# Mutating a minibinder against citrate/2-methylcitrate synthase

A leucine on a surface loop of citrate/2-methylcitrate synthase marks this site, where two helices of a 72-residue minibinder meet it in the starting model.

Target sequence, possibly one domain of the enzyme: MEEKQHYSPGLDGVIAAETHISYLDTQSSQILIRGYDLIELSETKSYLELVHLLLEGRLPEESEMETLERKINSASSLPADHLRLLELLPEDTHPMDGLRTGLSALAGYDRQIDDRSPSANKERAYQLLGKMPALTAASYRIINKKEPILPLQTLSYSANFLYMMTGKLPSSLEEQIFDRSLVLYSEHEMPNSTFAARVIASTHSDLYGALTGAVASLKGNLHGGANEAVMYLLLEAKTTSDFEQLLQTKLKRKEKIMGFGHRVYMKKMDPRALMMKEALQQLCDKAGDHRLYEMCEAGERLMEKEKGLYPNLDYYAAPVYWMLGIPIPLYTPIFFSARTSGLCAHVIEQHANNRLFRPRVSYMGPRYQTKS

Starting binder: MLTEEEKEELRKNGATPEQIEDIDEYVKERYPDSKDPEDRKATEKFVRGPVKNQREFQEYRRRRRGRGGGRR

All structures and binding effects described here are computed predictions, and none is measured.

That leucine, target L169, touches D22, I23 and Y26 on binder helix 2 and F46 on helix 3. Helix 2 also reaches target S171, S172 and E175, while helix 3 follows the target loop from E147 to L155 and leads into a tail rich in arginine and glycine. Each trial mutates the best design so far and is compared with it.

## Trial 1: D22->W + K45->R

Predicted affinity is lower with D22->W + K45->R. Binder D22 originally forms a salt bridge with target K168 and a hydrogen bond to the L169 backbone, while binder K45 rests against target T154. The variant cannot be placed reliably. Trading a complementary charge for a bulky ring is a plausible cause, but the two effects cannot be separated. Both mutations are dropped.

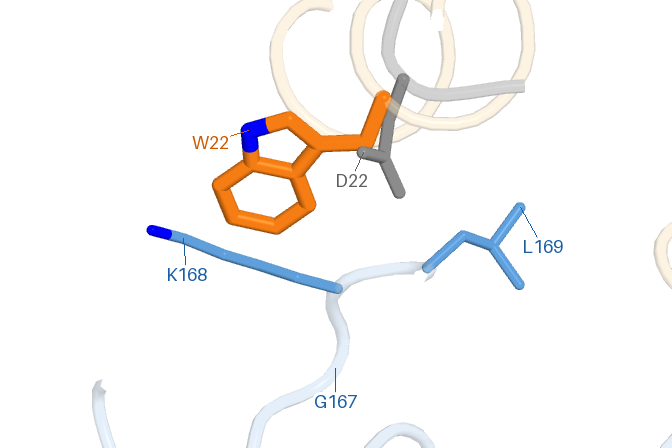
D22->W beside target G167, K168 and L169, with the old side chain gray, the new one orange and target residues blue. The close-ups each come from a single predicted structure, whose polar contacts are dashed; the text counts only contacts that most of the models share.

## Trial 2: G68->W

G68->W is predicted to be helpful and is kept. Neither glycine nor tryptophan at this tail position holds a consistent contact with the target here, so the contacts do not explain the gain.

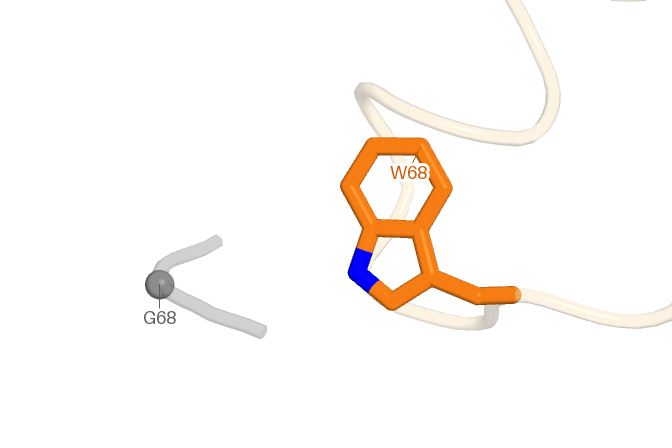
G68->W, with the old binder overlaid on the new pose and no target residue near enough to draw.

## Trial 3: E29->D

With E29->D, the design is predicted to bind far worse. On helix 2, E29 lies against target S171 and S172 and hydrogen-bonds to the S172 backbone. Aspartate still hydrogen-bonds to S172 but no longer packs against it. On helix 3, K45, F46 and N53 lose contact with target T154, L152 and L150, respectively, although N53 picks up L152. The shorter side chain may shift the whole binder as it reaches for its partner. E29 stays.

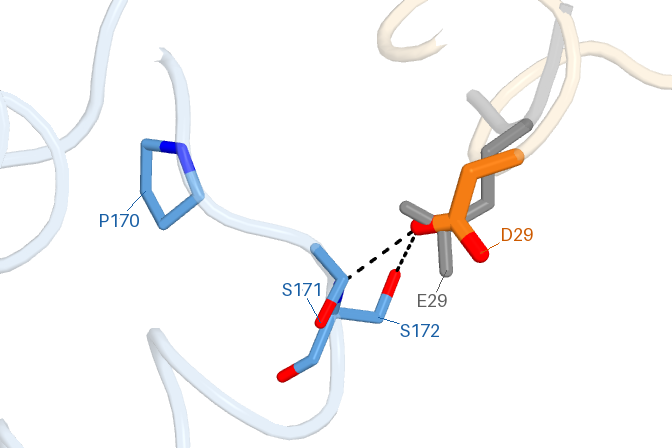
E29->D beside target P170, S171 and S172.

## Trial 4: Y26->M

Predicted affinity is much lower after Y26->M. The tyrosine on helix 2 covers target L155 and L169, and the methionine variant has no dependable binding geometry. Methionine is also hydrophobic, which suggests that these leucines need the broad, rigid ring as well. Y26 is retained.

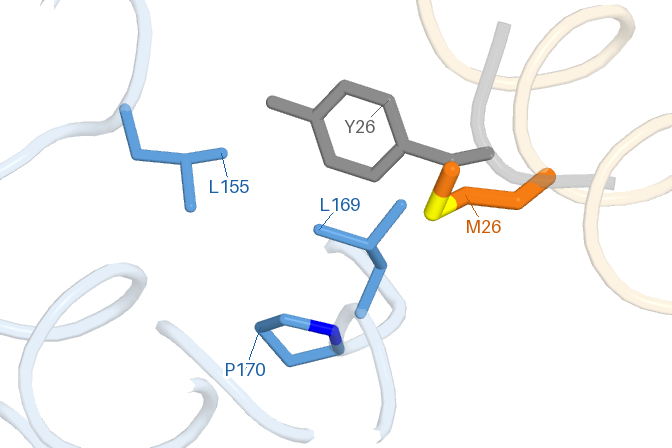
Y26->M overlaid on the earlier design's pose, with target L155, L169 and P170.

## Trial 5: F57->Q + G70->R

The design carrying F57->Q + G70->R is predicted to bind better. On helix 3, F57 lies against target P148 and L150, whereas glutamine hydrogen-bonds to target E147 and the P148 backbone. Binder position 70 has no lasting contact before or after, and binder R64 loses a salt bridge to target E87. An amide may suit this loop's exposed polar groups, though neither mutation is tested alone. Both carry forward.

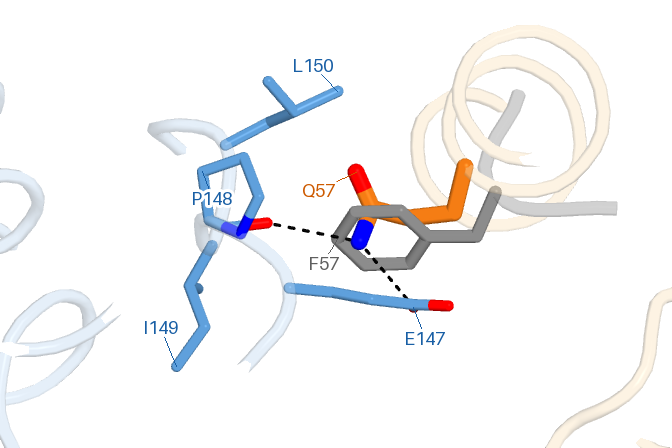
F57->Q beside target E147, P148, I149 and L150.

## Trial 6: Y26->R + F46->M

Y26->R + F46->M is predicted to be very harmful. Both original rings contact target L155 and L169, and F46 also reaches L152 and T154. No trustworthy pose emerges for the variant. Putting a charge beside the leucines while removing both rings probably disrupts the hydrophobic patch, although each mutation's share is unknown. The pair is discarded.

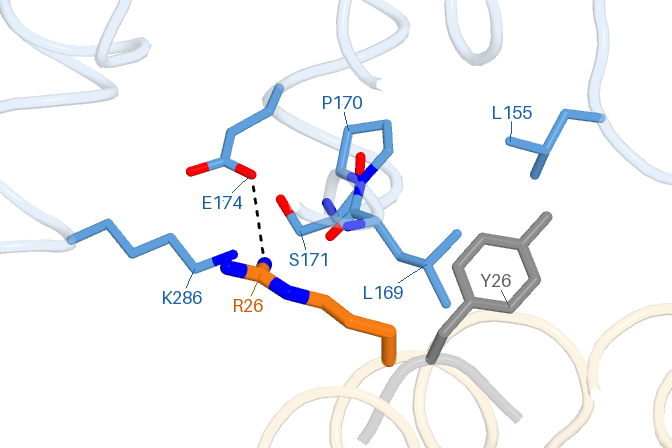
Y26->R with target L155, L169, P170, S171, E174 and K286.

## Trial 7: R64->H

Predicted affinity is higher with R64->H, which joins the best design so far. Near the start of the tail, arginine only grazes target E147, whereas histidine sits against target R84 and hydrogen-bonds to E87. A compact, mostly neutral ring may fit better beside the positive R84.

Helix 3 also adjusts. The F46 backbone gains a hydrogen bond to target T154, and N53 gains one to target Y163 along with contact to L152. Meanwhile, binder K45, F46 and N53 part from target T154, L169 and L150, respectively, so the effect may not be purely local.

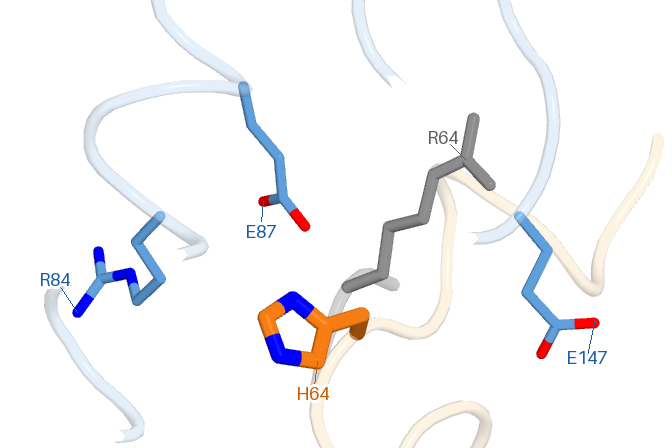
R64->H beside target R84, E87 and E147.

## Trial 8: G69->K + R71->D

G69->K + R71->D is predicted to be harmless but brings no gain, and it is not adopted. Both tail positions previously lack steady partners. K69 now forms a salt bridge with target E91 and meets target K145 through packing and a backbone hydrogen bond, while D71 pairs with target R141. However, binder H64 and R67 stop packing against target R84 and E87, so the tail may simply exchange one set of contacts for another.

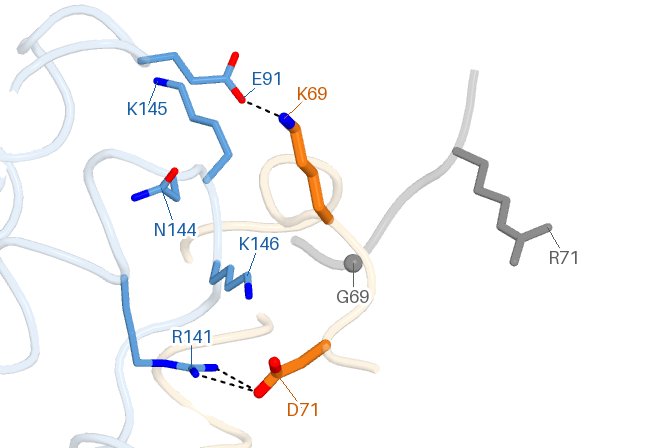
G69->K + R71->D near target E91, R141 and K145, with the old binder overlaid on the new pose.

## Trial 9: G49->A

G49->A is predicted to be harmful. The glycine on helix 3 only brushes target L152 and T154, while alanine presses against T154. Binder F46 regains target L169 but loses its backbone hydrogen bond to T154, and binder N53 loses its hold on target Y163. The added methyl group may keep the helix from settling against the loop. G49 stays.

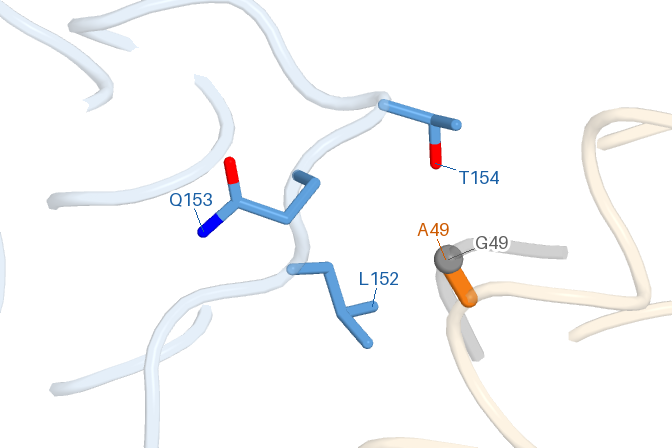
G49->A beside target L152, Q153 and T154.

## Trial 10: P50->A + R71->D

Together, P50->A + R71->D give higher predicted affinity and are kept. Alanine touches target L152 more lightly than proline does, and binder position 71 has no stable contact in either form. Binder F46 gains packing against target L152 and L169 but loses its backbone hydrogen bond to T154. Binder N53 and W68 also stop packing against target Y163 and I142. Removing proline may relax helix 3 and seat F46 better, but the tail's charge reversal could contribute too.

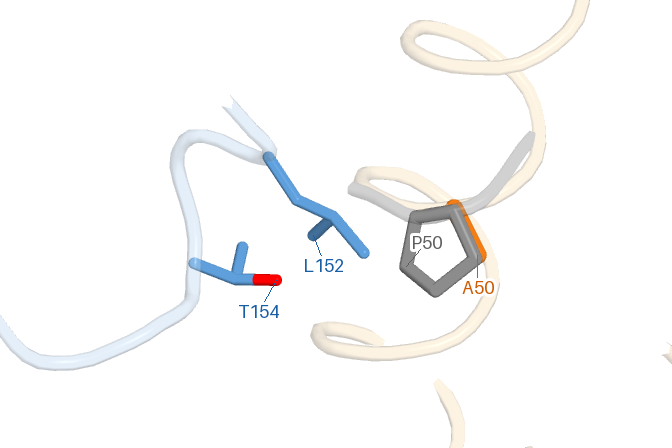
P50->A beside target L152 and T154.

## Trial 11: R67->K

Predicted affinity is essentially unchanged by R67->K. Either tail residue leans on target E87, and lysine also comes near the like charge of target K145. The two positive side chains appear interchangeable here, and R67 remains.

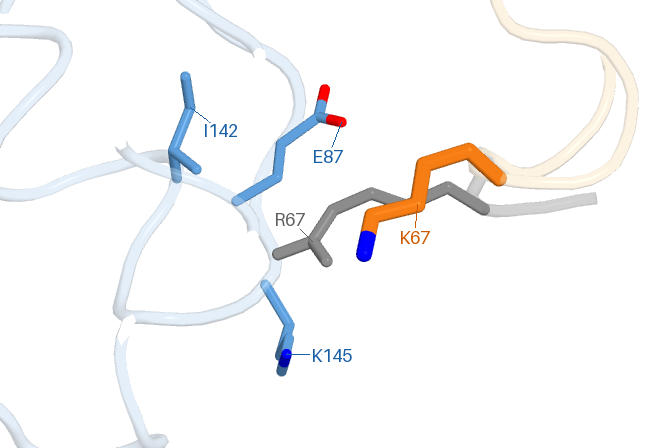
R67->K beside target E87, I142 and K145.

## Trial 12: E29->R + G49->A

The E29->R + G49->A variant is predicted to bind worse and is set aside. Arginine still touches target S171 but gives up S172, hydrogen-bonding instead to the backbone of L169 and P170. A49 again meets target T154, now joined by binder K45. In the tail, H64 gains packing against target E87, and R67 approaches the positive target K145. Because G49->A is already unfavorable alone in an earlier design, the loss cannot be assigned to E29->R.

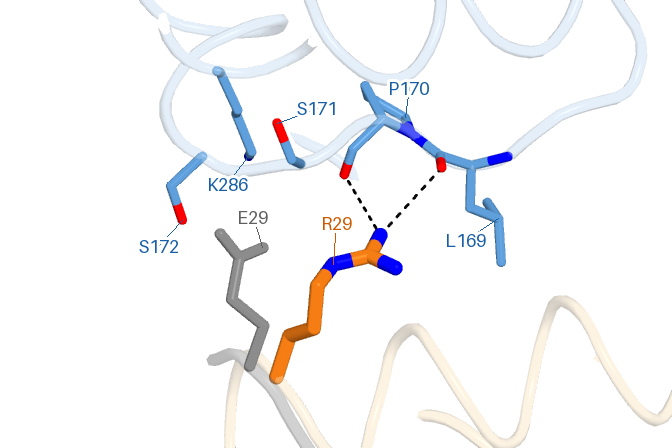
E29->R with target L169, P170, S171, S172 and K286.

## Trial 13: A50->S + W68->E

A50->S + W68->E leaves predicted affinity about the same and is not carried forward. Serine, like alanine, only skims target L152. By now, binder W68 lies along target K145 through P148, and glutamate gives up that packing and sits near the like charge of target E87. The contacts do not explain why this costs so little. Unless serine compensates, the earlier gain at position 68 may owe more to replacing flexible glycine than to adding a ring.

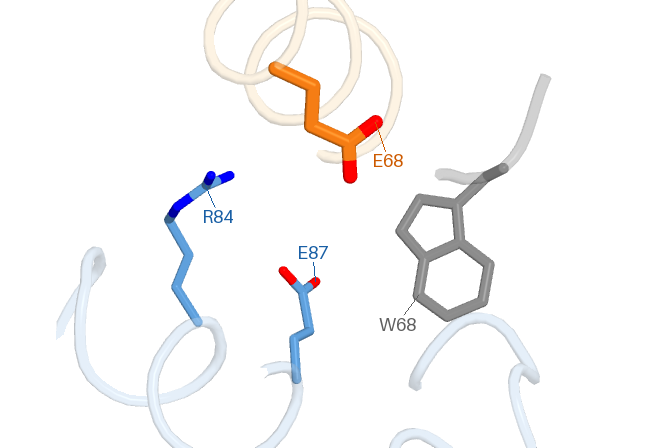
W68->E near target R84 and E87, with the old binder overlaid on the new pose.

## The final design

The best design overall comes from trial 10 and carries P50->A + F57->Q + R64->H + G68->W + G70->R + R71->D. It is predicted to bind far better than the start, with a confidently modelled interface.

Final binder: MLTEEEKEELRKNGATPEQIEDIDEYVKERYPDSKDPEDRKATEKFVRGAVKNQREQQEYRRRHRGRWGRDR

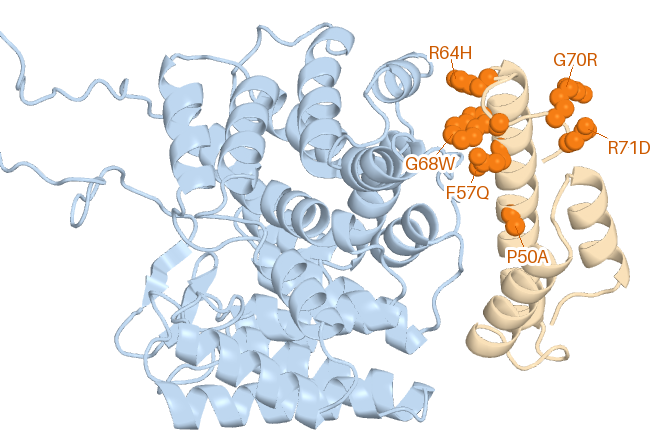
The final complex, with the target pale blue, the binder pale orange and side chains that differ from the start as orange spheres.

## What this target wants

The predictions favor aromatic rings at binder positions 26 and 46 over target L155 and L169, with I23 alongside. Polar contacts flank this patch: binder D22 meets the L169 backbone, E29 reaches S172, and R30, which is never varied, pairs with E175.

Along helix 3, the favored design has glycine at 49, a small residue in place of proline at 50, and amides at 53 and 57 that hydrogen-bond to the target loop's backbone. Binder Y60 and R61, both unvaried, engage target E87 and E147, and histidine is preferred to arginine at 64. Farther along the tail, varied side chains are tolerated, and extra salt bridges need not raise predicted affinity.

The predictions argue against removing the ring at 26, shortening E29, adding bulk at 49, or combining tryptophan at 22 with arginine at 45.